Designing a nanobody against a bacterial immunity protein

The target is a bacterial immunity protein, or possibly one domain of it. The site combines a helical face, bearing both charged and hydrophobic side chains, with neighboring strand and loop residues.

Target sequence: MDFKRAIAVALENAKELLPGAKEFTLEGAIIADSNYEITLSYYLTGANPLELPDENGPGSNLFKLAKIMGTRKEYKIFIVGKTHFEFKGFKAYKEK

Starting nanobody: QVQLQESGGGLVQAGGSLRLSCAASGSIGIILLMGWYRQAPGKQRELVAHSFIDGGTTYADSVKGRFTISRDNAKNTVYLQMNSLKPEDTAVYYCNALTMDGRRLSDKYWGQGTQVTVSS

Computed backbone of the complex, before any changes:
Amino acid sequence: MDFKRAIAVALENAKELLPGAKEFTLEGAIIADSNYEITLSYYLTGANPLELPDENGPGSNLFKLAKIMGTRKEYKIFIVGKTHFEFKGFKAYKEK
Amino acid sequence: QVQLQESGGGLVQAGGSLRLSCAASGSIGIILLMGWYRQAPGKQRELVAHSFIDGGTTYADSVKGRFTISRDNAKNTVYLQMNSLKPEDTAVYYCNALTMDGRRLSDKYWGQGTQVTVSS
């Protein structure tokens, strides 16, 4: 049983769904309910810079703060079909 | 840390054939996926074909039966055999790769592109 194809499918779709996500790390790979469940972690960059003022001092400071506050490590479980390696979606990673 | 070098593009008449190559070098780790995308002027970059580490392949509907992707894992190289070329296949063709090193997964690596021009 080789998880590598499922990891590739999960990562390709994760990059499409989360275009700002960086530094993907494999956190887990299991089979559950006839699917691969691929857990990835990644960092997201903050607010869209184009929504902030470009020139003035207060807008410039707000832009820098928004980027800092928006950089977070997130986890998601990506679901890939076992038979045809179809991407089925994702679900939240549960914390206890 | 991974470099991709495309080759094999050029000018060809409709109905002709070309074979593209893309070699990966550098600190590669495990190559999970190599593939080809293309972009014509004024259009979005679109998938042409993927080759997965397990030997599985996928193709865009527009190239099925005409294009064949293959992979030489020993050389970290992917090939795209393009037959029965049409003027609509004219584009810059880009190679890409996704890799894994330990638990770290790469950003998508891209080559510089190679021009394919199909004259009528």
């Amino acid at each position: 049983m080789d998880f590598k194809r499922a990891i590739a499918v999960a990562l390709e779709n994760a990059k499409e769904l989360l275009p700002g996500a960086k530094e993907f790390t494999l956190e887990g790979a299991i089979i559950a309910d006839s699917n691969y469940e691929i857990t990835l972690s990644y960092y997201l960059t903050g607010a869209n810079p184009l929504e902030l003022p470009d020139e003035n001092g207060p807008g410039s400071n707000l832009f820098k703060l928004a980027k800092i506050m928006g950089t977070r490590k997130e986890y998601k479980i990506f679901i890939v079909g076992k038979t045809h390696f179809e991407f089925k979606g994702f679900k939240a990673y549960k914390e206890k | 840390q991974v470099q991709l070098q495309e080759s094999g593009g050029g000018l060809v008449q409709a109905g002709g054939s070309l074979r593209l190559s893309c070699a990966a070098s550098g600190s590669i780790g495990i190559i999970l996926l190599m593939g080809w995308y293309r972009q014509a002027p004024g259009k979005q970059r679109e998938l042409v074909a993927h080759s997965f580490i397990d030997g599985g392949t996928t193709y865009a509907d527009s190239v099925k039966g005409r294009f064949t992707i293959s992979r030489d894992n020993a050389k970290n190289t992917v090939y795209l055999q393009m037959n029965s070329l049409k003027p609509e296949d004219t584009a810059v063709y880009y190679c890409n790769a996704l890799t894994m090193d330990g638990r770290r997964l790469s950003d998508k690596y891209w080559g510089q592109g190679t021009q394919v021009t199909v004259s009528s």

Residues are numbered sequentially along each chain, not by an antibody scheme. All complexes here are computer models, and every binding outcome is a prediction drawn from them. Each candidate is compared with the baseline, the best design so far.

1. What does R to G at position 103 do? In the binder's CDR3, R103 rests against target T25, hydrogen-bonds to the backbone of L26 and forms a salt bridge with E27. The candidate ranks far lower. Glycine keeps only the backbone-to-backbone bond with L26, which suggests that the arginine side chain supplies much of the grip on this strand.

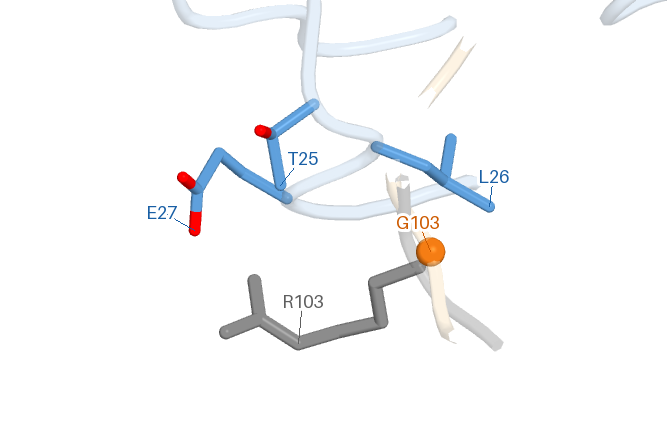
R to G at position 103 beside target T25, L26 and E27, with the old side chain gray, the new one orange and target residues blue. Dashes in these pictures mark polar contacts in a single prediction; the text counts only contacts that most of the models share.

2. How does F to H at position 52 fare? This CDR2 phenylalanine lies against R5, A8 and V9 of the target helix. The mutation is predicted to be tolerated, with no gain, so the baseline stays. Histidine touches only R5, and binder K108 loses its salt bridge with target E12. New contacts may compensate: binder L32 reaches I7, H50 hydrogen-bonds to E12, and D107 settles against K15.

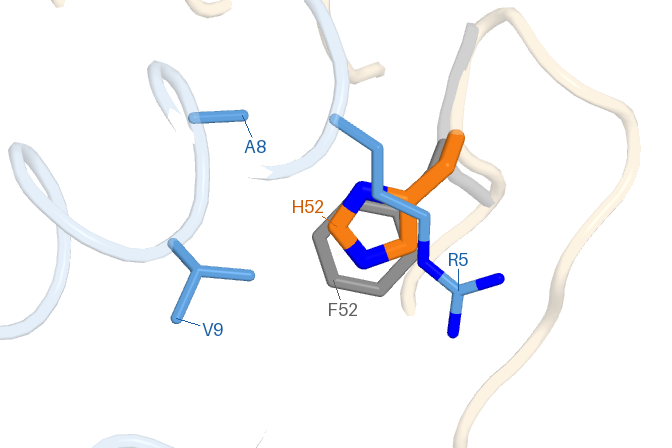
F to H at position 52, with target R5, A8 and V9.

3. What follows from G to Y at position 56? Binder G56, in CDR2, only grazes target R5. The candidate comes out about level in the prediction and is not kept. Tyrosine leans against R5, so there seems to be room for a large side chain, though the added contact brings no evident benefit.

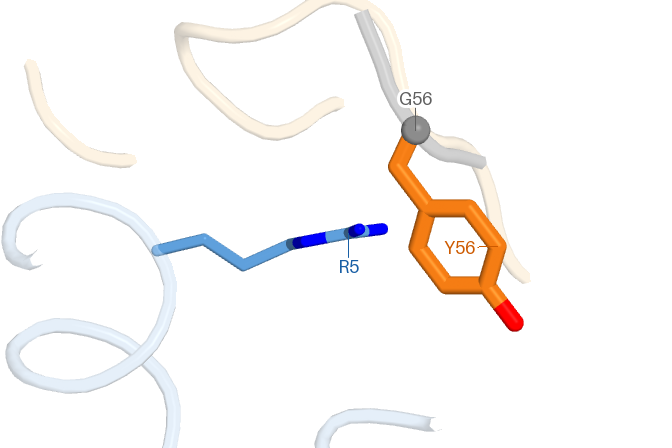
G to Y at position 56, with target R5.

4. Does L to I at position 105 matter? In CDR3, L105 nestles among target I7, L11, F24 and L26, and its backbone hydrogen-bonds to that of F24. This candidate ranks lower. Isoleucine keeps L11, F24 and the backbone bond but loses I7 and L26, while binder L32 and L98 lose touch with A8 and E12, respectively. Branching closer to the backbone probably suits this hydrophobic patch less well.

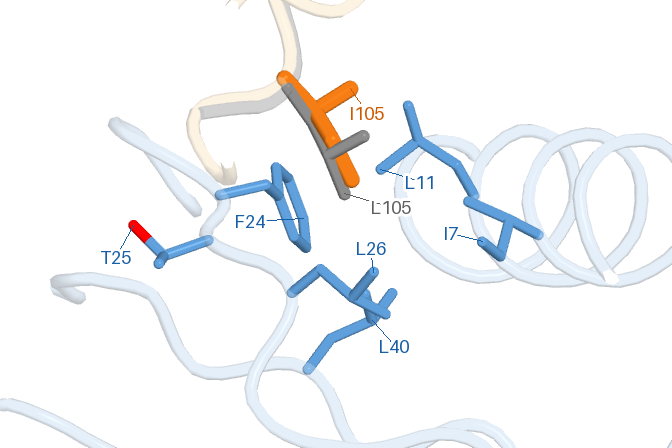
L to I at position 105, with target I7, L11, F24, T25, L26 and L40.

5. What about S to E at position 106? The backbone of this CDR3 serine hydrogen-bonds to target K15. The mutation is expected to hurt. Glutamate might have paired with the lysine, but it makes no lasting target contact, and the backbone bond disappears even as binder D107 moves against K15. A small shift of the loop may be responsible.

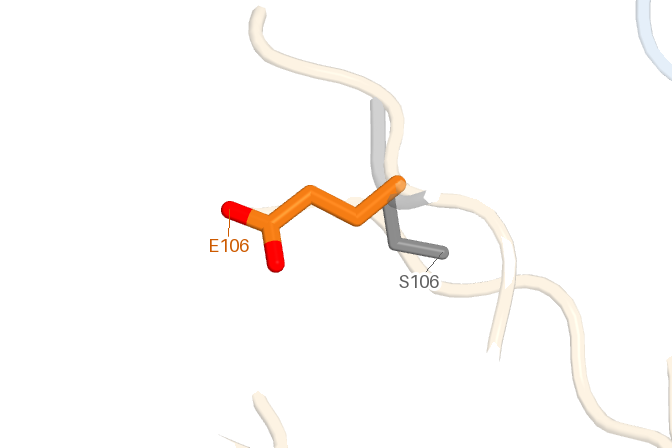
S to E at position 106, with no target residue near enough to be drawn.

6. How does G to R at position 56 turn out? The baseline glycine makes only glancing contact with target R5. The candidate falls far behind in the prediction. No reliable binding arrangement emerges, so its contacts are unknown, but repulsion between the new arginine and R5 is a plausible cause.

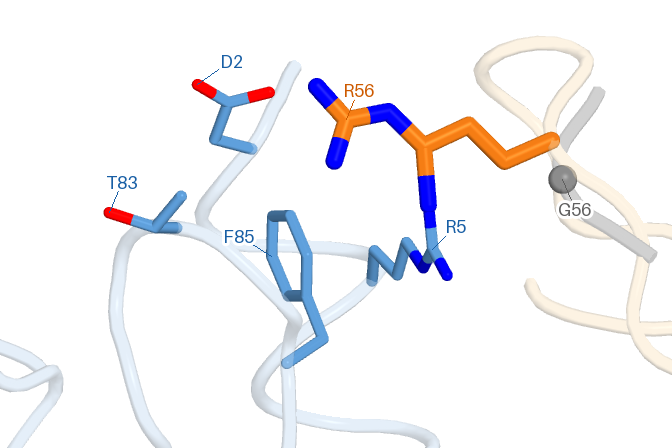
G to R at position 56, with target D2, R5, T83 and F85.

7. And G to K at position 56? The same glycine, just brushing target R5, is replaced. This mutation is predicted to impair binding. Lysine lies against R5, bringing like charges together. Since the bulky but neutral tyrosine is tolerated here, charge is a likelier culprit than size.

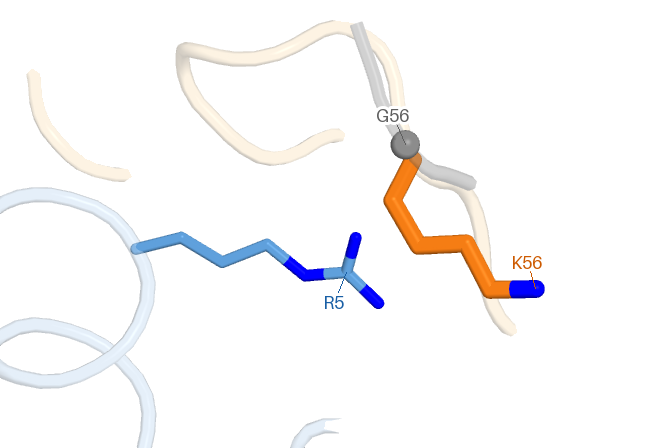
G to K at position 56, with target R5.

8. What comes of W in place of aspartate, D to W at position 54? In CDR2, D54 sits against target R5 and forms a salt bridge with it. The mutation is predicted to be very damaging. The model cannot place this binder with confidence. Tryptophan removes the negative charge and adds considerable bulk, and either could be at fault.

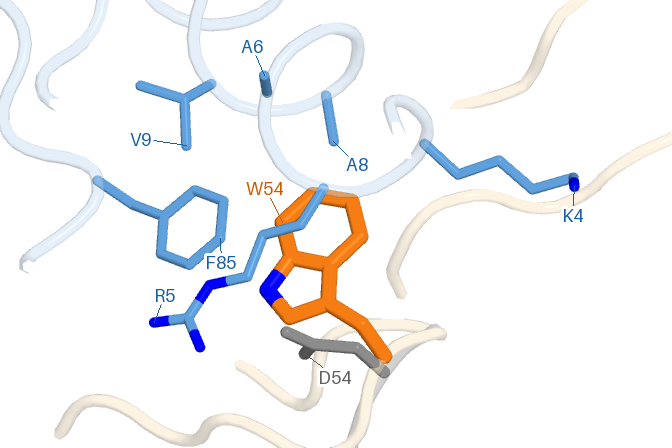
D to W at position 54, laid onto the earlier design's pose, with target K4, R5, A6, A8, V9 and F85.

9. Where does L to Y at position 105 land? The leucine occupies the patch formed by target I7, L11, F24 and L26. The candidate ranks much lower, and its docking is uncertain. A rigid ring with a polar hydroxyl is probably hard to fit into the space that leucine fills.

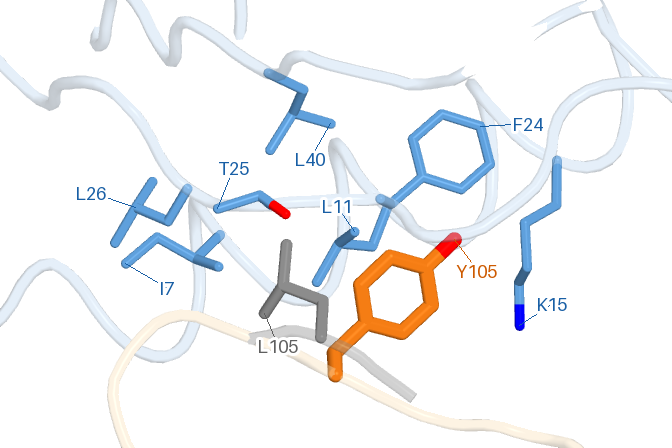
L to Y at position 105, with target I7, L11, K15, F24, T25, L26 and L40.

10. What is the effect of L to M at position 105? Again the starting point is leucine against target I7, L11, F24 and L26. Methionine comes out behind in the prediction. It retains the backbone bond to F24 and reaches L40, but gives up I7 from that group, as isoleucine does. Together, the variants suggest that leucine's shape matters beyond its hydrophobicity.

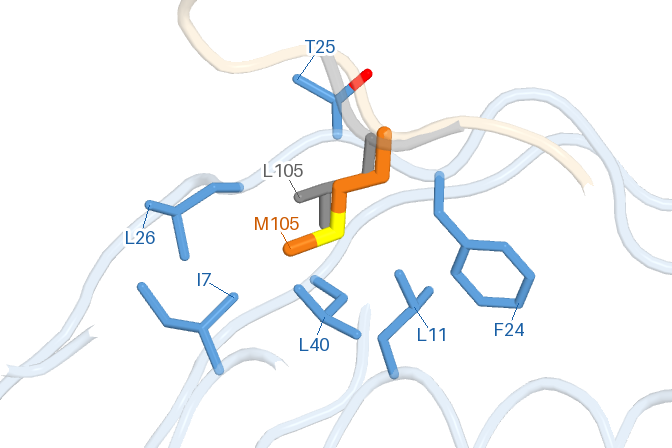
L to M at position 105, with target I7, L11, F24, T25, L26 and L40.

11. How does D to M at position 54 compare? The aspartate is the binder's salt-bridge partner for target R5. The mutation is expected to hurt badly, and the modeled complex is too uncertain to read. Flexible methionine fares poorly just as bulky tryptophan does, which points to the lost charge, although both are also larger than aspartate.

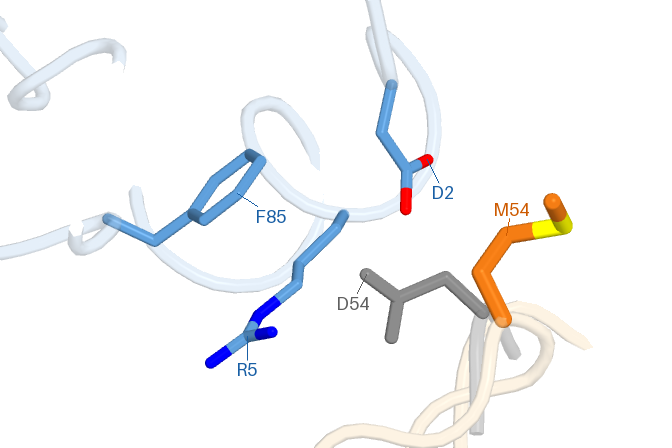
D to M at position 54, with target D2, R5 and F85.

12. What happens with F to L at position 52? The binder's phenylalanine covers target R5, A8 and V9. A far lower rank results, with no dependable placement of the binder. Because the more polar histidine is tolerated, a flat ring may matter more than hydrophobicity against this part of the helix.

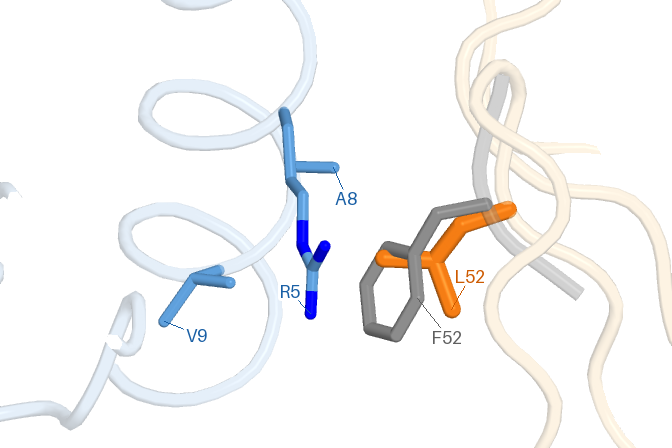
F to L at position 52, with target R5, A8 and V9.

13. What does L to R at position 33 bring? In CDR1, L33 sits at the edge of contact with target A8 and E12. The candidate ranks higher and becomes the baseline. Arginine forms a salt bridge with E12, the likely source of the gain, while binder Y37 loses its hydrogen bond to E12 and H50 its contact there. Elsewhere in the binder, L32 shifts from target A8 to I7, L98 picks up A8, and R104 meets E23.

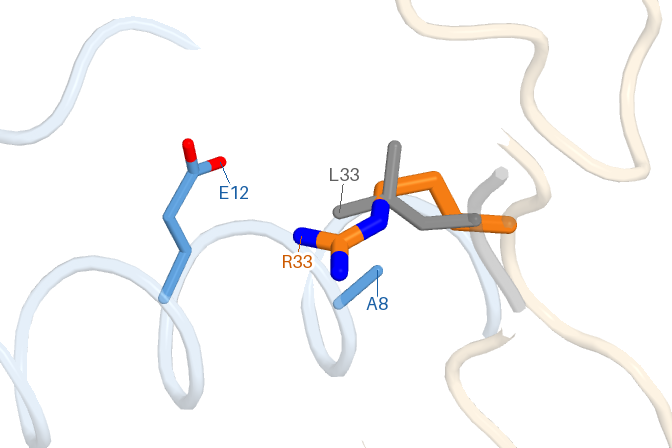
L to R at position 33, with target A8 and E12.

14. How is L to F at position 32 received? In the baseline, now carrying R33, this CDR1 leucine touches target K4 and I7. The mutation is predicted to impair binding severely. No trustworthy arrangement is found to explain why, though the larger ring may crowd the helix.

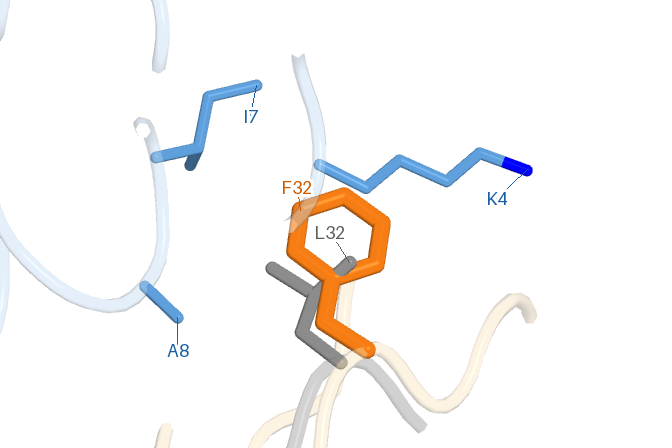
L to F at position 32, with target K4, I7 and A8.

15. What results from F to Y at position 52? With R33 in place, the binder's F52 contacts target R5 and A8. The mutation is predicted to be advantageous and joins R33 in the baseline. Tyrosine spans R5, A8, V9 and E12 and hydrogen-bonds to E12, while binder L32 regains A8. It appears to preserve the ring that histidine shares and leucine lacks, while adding a hydroxyl within reach of the glutamate.

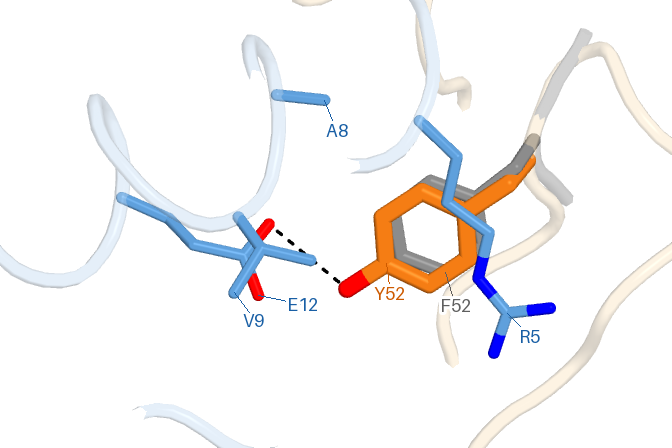
F to Y at position 52, with target R5, A8, V9 and E12.

16. How does G to R at position 56 play out alongside R33 and Y52? The glycine still only skims target R5. The candidate ranks lower and is set aside. This time the contacts can be read: arginine presses against the like-charged R5, and binder Y52 loses V9. That supports the repulsion inferred from the earlier arginine and lysine candidates.

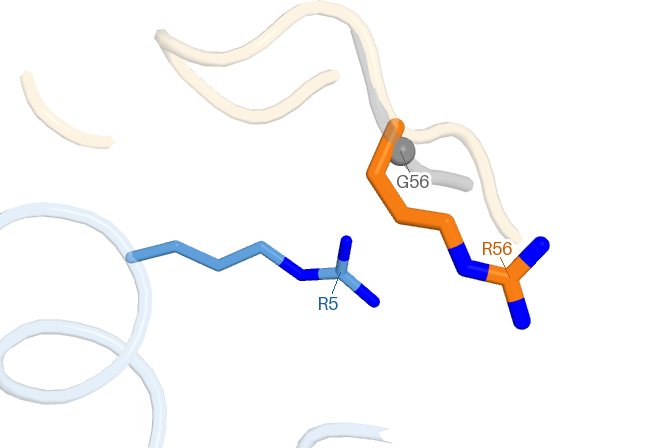
G to R at position 56, with target R5.

The best design overall carries L to R at position 33 and F to Y at position 52. It ranks far higher than the starting nanobody, and its interface is predicted with confidence.

Final nanobody: QVQLQESGGGLVQAGGSLRLSCAASGSIGIILRMGWYRQAPGKQRELVAHSYIDGGTTYADSVKGRFTISRDNAKNTVYLQMNSLKPEDTAVYYCNALTMDGRRLSDKYWGQGTQVTVSS

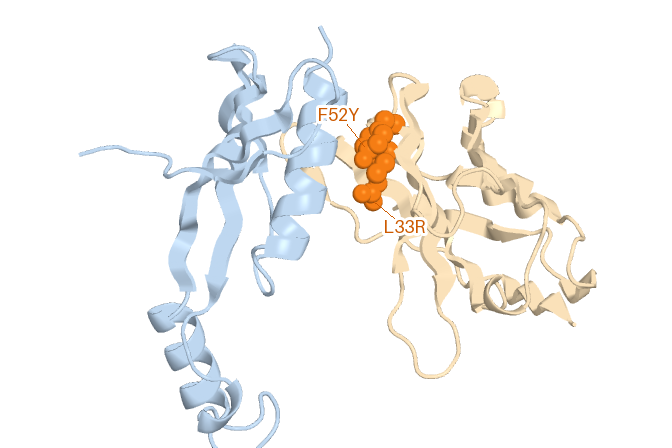
The final complex, with the target pale blue, the binder pale orange and the side chains that differ from the start as orange spheres.

On the target helix, the predictions favor complementary charges: binder D54 for R5, R33 for E12 and, though it is never varied, D107 for K15. They favor a ring at binder position 52, best of all tyrosine, which covers R5, A8 and V9 and hydrogen-bonds to E12. Leucine is preferred at position 32, beside K4, I7 and A8, and at position 105, against I7 and L11. Along the target strand, they favor arginine at position 103, which pairs with E27 and bonds to the backbone of L26.

The predictions argue against positive charge at binder position 56, next to target R5, and against large uncharged replacements for D54. They also disfavor glycine at 103, glutamate at 106, phenylalanine at 32, leucine at 52, and isoleucine, methionine or tyrosine at 105.